A minibinder against a Leuconostoc Rgg-type regulator

The target is a Leuconostoc protein annotated as containing the C-terminal domain of an Rgg helix-turn-helix transcriptional regulator.

Its sequence, possibly just one domain: MYSKVGTDITDFRNDLNEKYTSTDMTTLKQRYLKIKESSTLTPKNKHHLLMIQATIYHVTFKMATEADQASLLNYFDKIMRWQLYDIYLLECTLNMLHTEKIKPYISDILTQYMAQENKSISHEIVATLMLKYLESSIVQKKDVITEWILSKLSHLKIRENSNFDLWLLFLTALYKQDTDKIDRAYVVTDYLNDPCLKKKFNRIQSAYTKNLIN

The starting binder, 93 residues long: NSGGELTEEELFAYADKIIAEFSKHMEELAKTLTAEQFQARFEGVRQEYLALVPGIPNLSPANRRVVEELLQKQQQRKFESIKVMLLQAEADQ

Predicted structure:
């Protein structure tokens, strides 16, 4: 019953999110090495390695090599209909990809969602994907893309829940450099007694501040 | 050329060659054009490379539709990526 590496993409994605939240980088690195040392590197195992790498890189918003980015982009370029596997591969890896290069894939997923032509695309999937894309575009200082995402969020009227509202509030406040709203977002994390969420906001803000200097 | 129908692997290899040449052409255009000028050129270049599809040997009507659909999707994606890169560069100036 151990290993489920790559057998169910939802379970794999959820485990990566859990390890990111808890900052369990030791387990992530051990899992990476185990998959890398397996006797055969299937395409699926190569994707799992990239998903683990992106989870580790998400702590500091480190970018993938151009070769690793090109490998993912070549895969996404051949998708005609987005299945859950493909969407979670994009969601888990987008933080280490150039945000201008993935806009076509995000736009395609939004189009399929709005047309209700793809049952693999739920409201929650779209909301998570758009907020992760917004986060990456802000950290990478891509204002054209940031404004496009904010326009789509406003225009699509994506249903919000309290977790998405707080994440969006923080990102928007950081983008506009609204110190009062940034402080308010941190106060809410303290009220909720949610140190993992506070840590997430600190990671985003630290990466953004570092890129302002450079 | 054989005379049999293409395998899926062979079909995608031809599509990959066409999209690679299309991508090179679009990237060269982007070096000297604004996003607006680049957009104006897209449809003409897109059609130029789609016109290569009938030249694929042993192409059945069903496989022709598959290749055309795939190429059109990939061409649109490449166009959108380059255009947004140009818009971002213009905004950064």
């Amino acid at each position: 019953m151990y290993s489920k590496v790559g057998t169910d993409i939802t379970d794999f994605r959820n485990d990566l999110n859990e390890k990111y939240t808890s900052t369990d980088m030791t387990t992530l690195k051990q899992r990476y090495l185990k998959i890398k040392e397996s006797s055969t590197l299937t395409p699926k195992n190569k994707h799992h390695l990239l998903m683990i790498q992106a989870t580790i890189y998400h702590v500091t918003f480190k970018m993938a090599t151009e070769a690793d980015q090109a490998s993912l982009l070549n895969y996404f370029d051949k998708i005609m209909r987005w299945q859950l596997y493909d969407i979670y591969l994009l969601e888990c890896t987008l933080n280490m990809l150039h945000t201008e290069k993935i806009k076509p894939y995000i736009s395609d997923i939004l189009t399929q969602y709005m047309a209700q032509e793809n049952k693999s695309i739920s409201h929650e999937i779209v909301a998570t994907l758009m907020l992760k894309y917004l986060e990456s575009s802000i950290v990478q200082k891509k204002d054209v893309i940031t404004e496009w995402i904010l326009s789509k969020l406003s225009h699509l009227k994506i249903r919000e829940n309290s977790n998405f509202d707080l994440w969006l509030l923080f990102l928007t406040a950081l983008y506009k450099q609204d110190t009062d709203k940034i402080d308010r977002a941190y106060v809410v994390t303290d009220y909720l007694n949610d140190p993992c969420l506070k840590k997430k906001f600190n990671r985003i803000q630290s990466a953004y501040t570092k890129n302002l200097i450079n | 050329n054989s005379g049999g129908e293409l395998t899926e692997e062979e079909l995608f290899a031809y599509a990959d060659k066409i999209i690679a040449e299309f991508s090179k052409h679009m990237e060269e255009l982007a070096k000297t054009l604004t996003a607006e000028q680049f957009q104006a050129r897209f449809e003409g270049v897109r059609q130029e490379y789609l016109a290569l599809v009938p030249g694929i040997p042993n192409l059945s009507p069903a496989n022709r539709r598959v290749v055309e659909e795939l190429l059109q999707k990939q061409q649109q994606r490449k166009f959108e990526s380059i255009k947004v890169m140009l818009l971002q560069a213009e905004a950064d100036q």

The site is mostly helical, with adjoining loops. Target residues Phe76 to Met80 form one side, a helix bearing Glu100 to Asp108 runs through the middle, and Lys141 to Ile145 form the other side. The binder faces it mainly with its third helix. The structures here are computed rather than measured, so every effect on binding is a prediction too. Each mutant carries swaps in the binder and is compared with the parent sequence, meaning the best design up to that point.

1. Asp16 to Tyr comes with Gln74 to Glu. Asp16, on the first helix, forms a salt bridge with target Lys78, and Gln74 rests against target Asp77. The pair is predicted to leave the binder less able to bind. No reliable pose emerges, but losing a salt bridge and putting an acid beside an acid could each contribute.

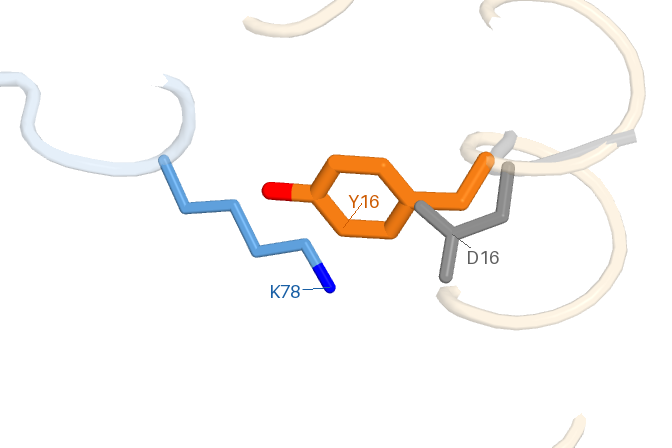
Asp16 to Tyr near target Lys78, overlaid on the parent's pose, with the old side chain gray, the new one orange and target residues blue. The close-ups each come from a single predicted structure, whose polar contacts are dashed; the description keeps to bonds found in a majority of the models.

2. This mutant combines Glu69 to Met, Val84 to Lys and Ala91 to Leu. Glu69 lies against target Met80, Val84 nestles among target Glu100, Lys103 and Ile145, and Ala91 grazes target Val144. Set against the parent sequence, it is expected to bind more weakly. Its placement is uncertain, though a long, charged lysine seems an awkward substitute for a compact valine beside target Lys103.

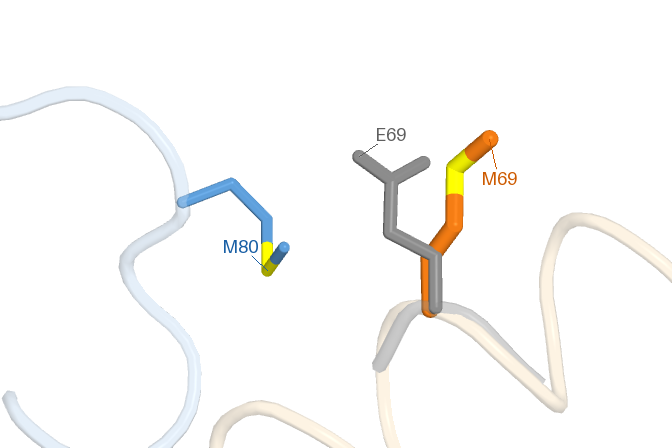
Glu69 to Met beside target Met80, overlaid on the parent's pose.

3. Glu80 to Phe changes a residue that brushes target Pro104, and Val84 to Asn changes the one seated against target Glu100, Lys103 and Ile145. Predicted affinity is compromised. There is no dependable pose to inspect, but asparagine is close to valine in size, so its polarity may be part of the cost.

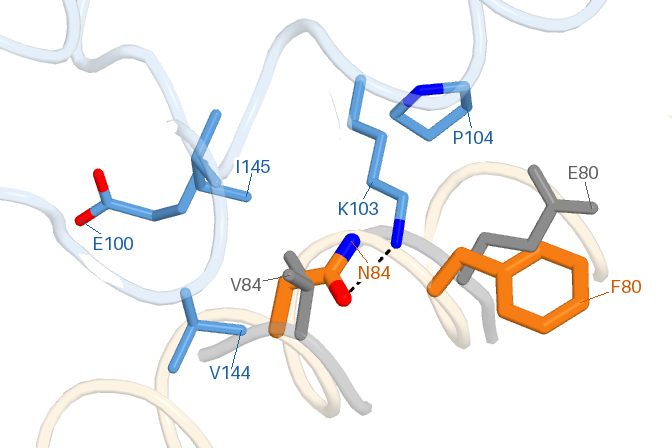
Val84 to Asn and Glu80 to Phe, with target Glu100, Lys103, Pro104 and Ile145.

4. Here we have Glu69 to Ile, Val84 to Leu and Gln88 to Met. Glu69 meets target Met80, and Val84 fills its niche by target Ile145. Gln88 lies against target Lys142 and Val144 and hydrogen-bonds to the backbone of Asp143 and Val144. Together the swaps reduce computed affinity, and the binding mode is unresolved. Methionine cannot reproduce the amide's hydrogen bonds, and leucine may fit the niche less well.

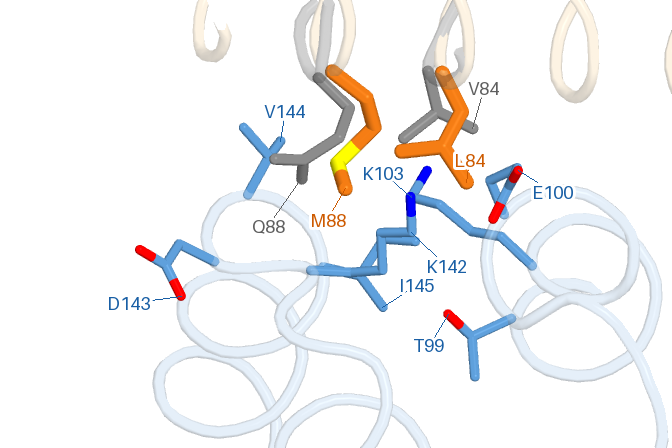
Gln88 to Met and Val84 to Leu on the parent's pose, with target Glu100, Lys103 and Lys142 through Ile145.

5. Leu70 to Arg accompanies Arg77 to Leu. Leu70 skims target Asp77, Lys78 and Met80. Binder Arg77 hydrogen-bonds to the target backbone at Phe76, Asp77 and Ile79, lies across Pro104 and Tyr105, and pairs with Asp108. Judged against the parent sequence, the modelled hold is looser, with no trustworthy pose. Leucine offers none of those polar interactions, and an arginine two turns away presumably cannot stand in.

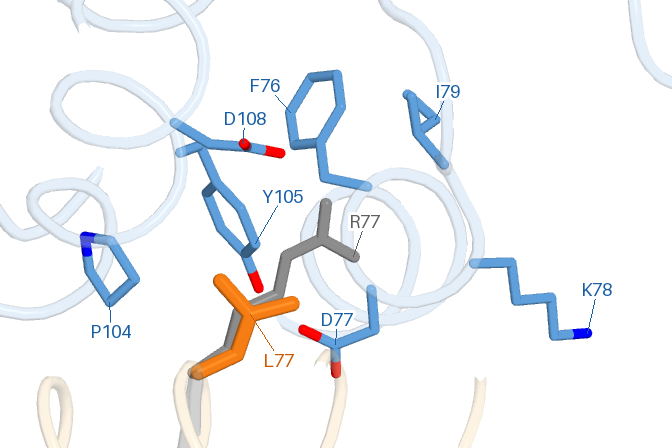
Arg77 to Leu, with target Phe76 through Ile79, Pro104, Tyr105 and Asp108.

6. Gln74 to Glu now appears alone, at the residue resting on target Asp77. The swap is expected to leave the binder less able to hold the target. The pose is uncertain, but the side chain keeps its shape while gaining a negative charge, so repulsion from that aspartate is the natural reading. This swap could also account for the first mutant, leaving the importance of binder Asp16 open.

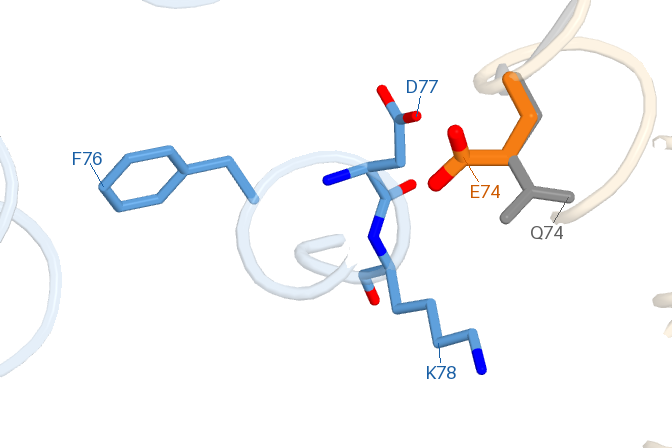
Gln74 to Glu on the parent's pose, near target Phe76, Asp77 and Lys78.

7. The swaps are Glu69 to Val, Gln88 to Tyr and Ala91 to Leu. Glu69 contacts target Met80, Gln88 bonds to the target backbone at Asp143 and Val144, and Ala91 just reaches that same valine. Compared with the parent sequence, predicted binding is weaker. No clear pose results; two bulkier side chains may crowd this end of the site while giving up the glutamine's bonds.

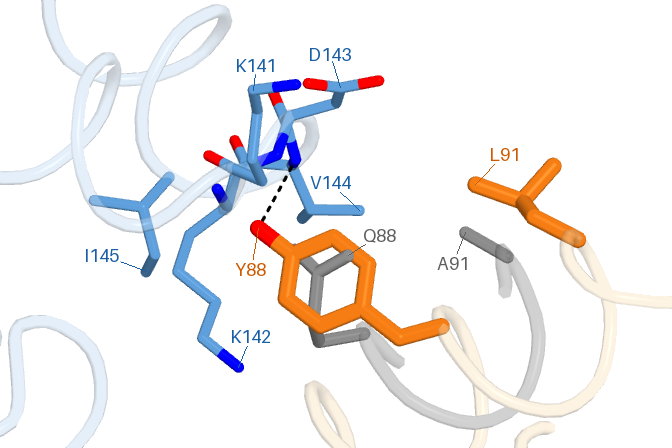
Gln88 to Tyr and Ala91 to Leu, with target Lys141 through Ile145.

8. Glu5 to Asn alters a loop near the binder's N-terminus, where the glutamate makes no lasting contact with the target. Predicted affinity is greatly improved, and this mutant becomes the parent sequence. Asn5 makes no lasting contact either. Elsewhere, binder Leu70 settles against target Lys78, binder Gln74 gains hydrogen bonds to the side chain and backbone of target Asp77, and binder Arg77 loses its bond to target Phe76. The effect appears indirect, and the contacts do not explain how it arises.

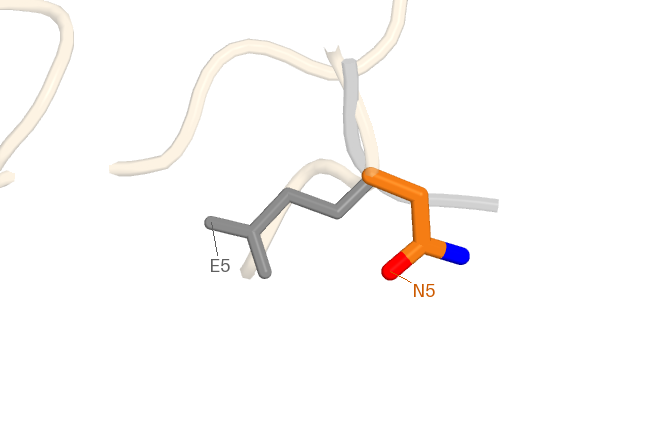
Glu5 to Asn, with no target residue near enough to draw.

9. Glu69 to Gly is paired with Arg77 to Lys. Glu69 now only grazes target Met80, while Arg77 still links the target backbone at Asp77 and Ile79 to Asp108. The pair sharply lowers computed affinity and leaves no convincing pose. Lysine keeps the charge but lacks the flat guanidinium group that can bond in several directions at once. Glycine may also destabilize the helix.

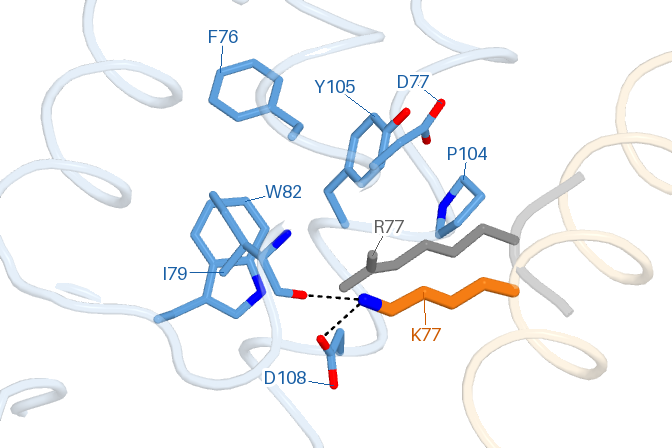
Arg77 to Lys, with target Asp77, Ile79, Pro104, Tyr105 and Asp108.

10. This mutant carries Lys73 to Tyr, Glu80 to Trp and Val84 to Arg. Lys73 lies along target Met80 and pairs with target Asp108, Glu80 rests on target Pro104, and Val84 occupies its niche beside target Lys103. Its predicted grip is far looser than that of the parent sequence. It cannot be placed reliably, but a lost salt bridge and added bulk along the contact face are both plausible causes.

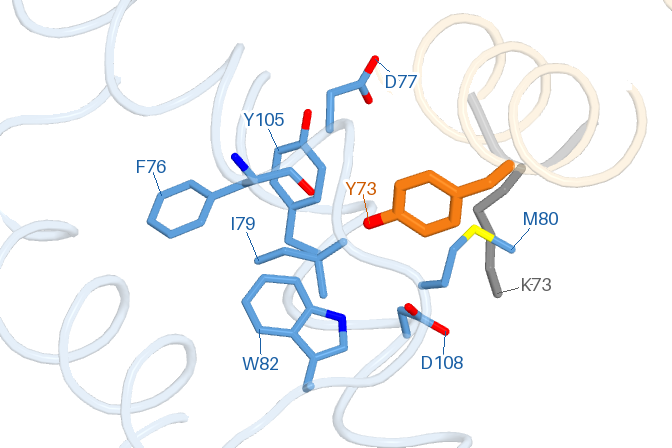
Lys73 to Tyr on the parent's pose, with target Met80, Trp82, Tyr105 and Asp108.

11. Next come Pro61 to Asp, Leu70 to Pro and Ala91 to Ser. Pro61 has no consistent target contact, Leu70 leans on target Lys78, and Ala91 brushes target Val144. The combination is predicted to leave the binder better able to bind, and all three swaps are carried forward. Pro70 just reaches target Met80, Ser91 still brushes the valine, and binder Glu69 closes in on Met80, while binder Gln74 loses its hydrogen bonds to target Asp77. These contacts hardly explain the gain, particularly as proline usually strains a helix, and no single swap can take the credit.

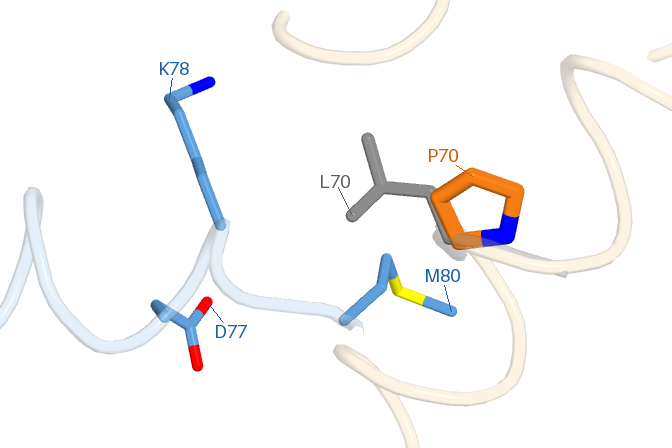
Leu70 to Pro, with target Asp77, Lys78 and Met80.

12. Arg77 to Tyr goes with Gln88 to Arg. Both original residues bond to target backbone, Arg77 at Asp77 and Ile79, and Gln88 at Asp143 and Val144. Relative to the parent sequence, this mutant is expected to bind far more weakly, and its pose is undetermined. Both newcomers can donate hydrogen bonds, so reach and geometry probably matter, as may the lost charge opposite target Asp108.

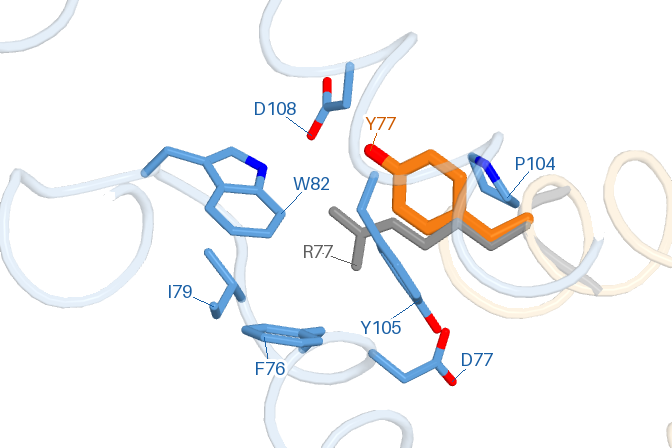
Arg77 to Tyr on the parent's pose, with target Asp77, Ile79, Pro104, Tyr105 and Asp108.

13. The swaps are Glu80 to Ser and Val84 to Ser. In the current parent sequence, Glu80 rests on target Pro104 and forms a salt bridge with target Lys103, while Val84 contacts target Glu100, Lys103 and Ile145. Modelled affinity is severely compromised. Ser80 loses the salt bridge and scarcely reaches the proline, and Ser84 keeps only target Glu100. The serines seem too small and polar to cover this surface, though their separate effects are unknown.

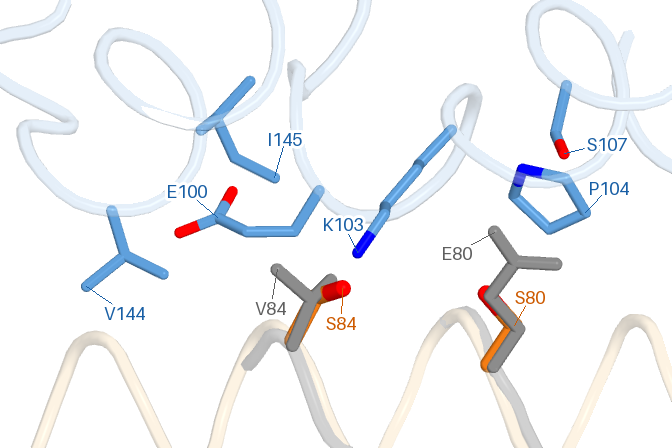
Val84 to Ser and Glu80 to Ser, with target Glu100, Lys103, Pro104 and Ile145.

14. Met85 to Glu joins Gln88 to Trp. Met85 lies against target Glu100, and Gln88 engages target Lys142 through Val144. The swaps cut predicted affinity heavily. With no secure pose, the likely reasons are chemical ones: Glu85 would face another acid, and tryptophan's large ring is unlikely to bond to the backbone as the slender glutamine does.

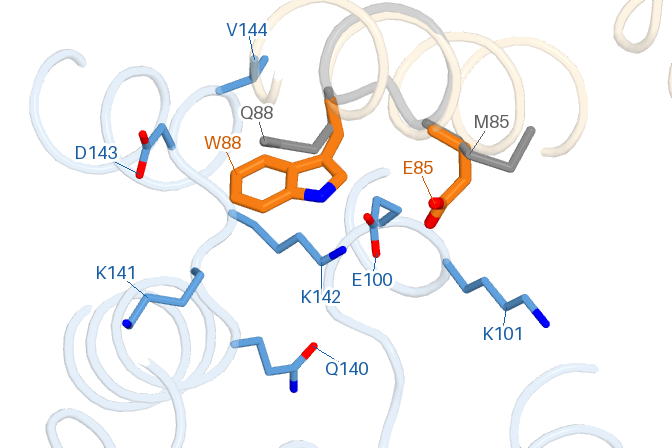
Gln88 to Trp and Met85 to Glu on the parent's pose, with target Glu100, Lys101 and Lys142 through Val144.

15. Arg77 to Val is the only swap, at the residue that bonds to target backbone, covers target Pro104 and Tyr105, and pairs with target Asp108. Judged against the parent sequence, the computed hold is much looser, and the pose is again unreliable. This isolates position 77. Since the leucine, lysine and tyrosine mutants also fall behind, the site seems to need arginine's combination of length, charge and hydrogen bonding.

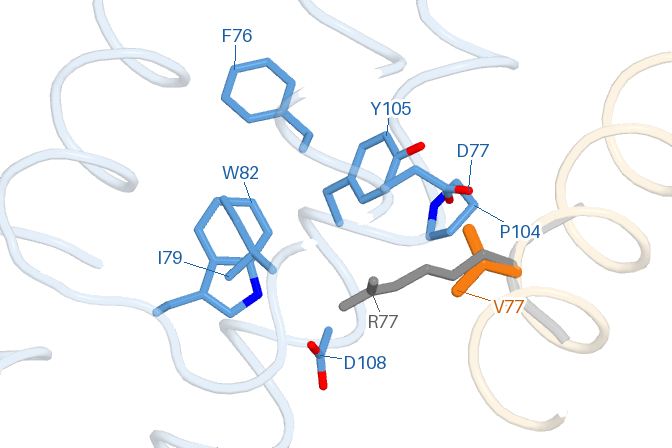
Arg77 to Val on the parent's pose, with target Asp77, Ile79, Pro104, Tyr105 and Asp108.

16. Ile19 to His comes with Pro70 to Leu. Ile19, on the first helix, has no persistent target contact, and Pro70 grazes target Met80. The pair is predicted to leave the binder better able to bind, and both swaps are kept. His19 lightly touches target Asp77, Leu70 skims target Asp77, Lys78 and Met80, and binder Gln74 regains its hydrogen bonds to Asp77. Removing the proline may let the helix position Gln74 better, but proline was also part of an earlier gain, and the histidine may contribute.

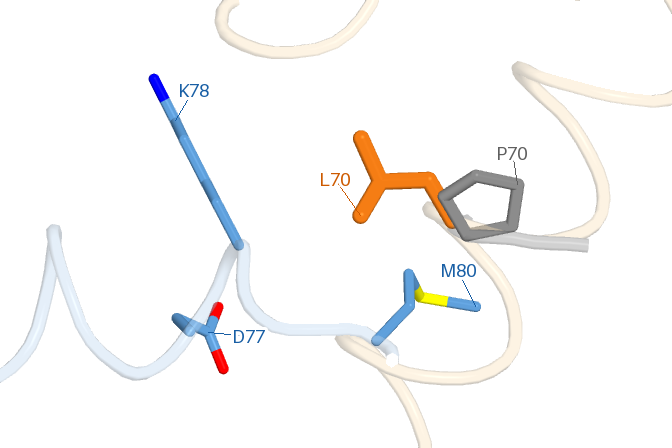
Pro70 to Leu, with target Asp77, Lys78 and Met80.

This last mutant ranks highest in the series, far above the start in predicted binding, and its interface is modelled with confidence. It retains Glu5 to Asn, Ile19 to His, Pro61 to Asp and Ala91 to Ser, with position 70 back at leucine.

Its sequence: NSGGNLTEEELFAYADKIHAEFSKHMEELAKTLTAEQFQARFEGVRQEYLALVPGIPNLSDANRRVVEELLQKQQQRKFESIKVMLLQAESDQ

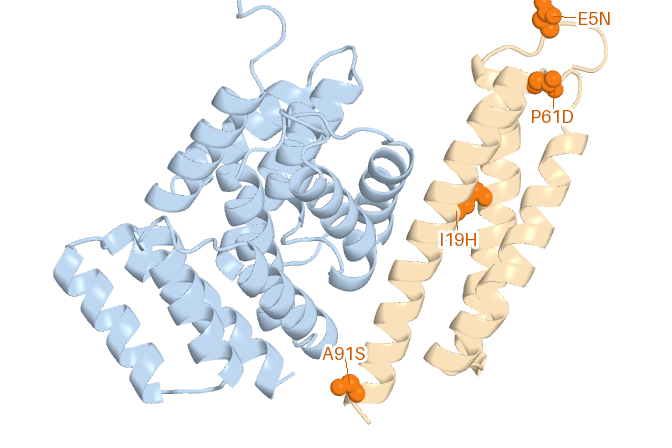
The final complex, with the target pale blue, the binder pale orange and side chains that differ from the start as orange spheres.

What the predictions favor is a helix that reaches the target's backbone on both sides of the site and packs closely in between. The clearest evidence is for arginine at binder position 77, spanning target backbone and Asp108, and for neutral glutamine over glutamate at 74, beside target Asp77. They also appear to favor a compact, nonpolar valine at 84 and a hydrogen-bonding glutamine at 88, although every swap at those positions comes with others. In support, binder Lys73 and Asp16 pair with target Asp108 and Lys78 respectively, binder Glu80 and Ser81 cover target Pro104, and binder Met85 rests on target Glu100.

The predictions argue against replacing binder Arg77, even with lysine, against placing acids opposite target Asp77 or, less certainly, Glu100, and against either bulking up or paring down binder positions 80 and 84. All the retained swaps lie at the rim of the interface or outside it, so the favored course is to keep the central side chains and vary their surroundings.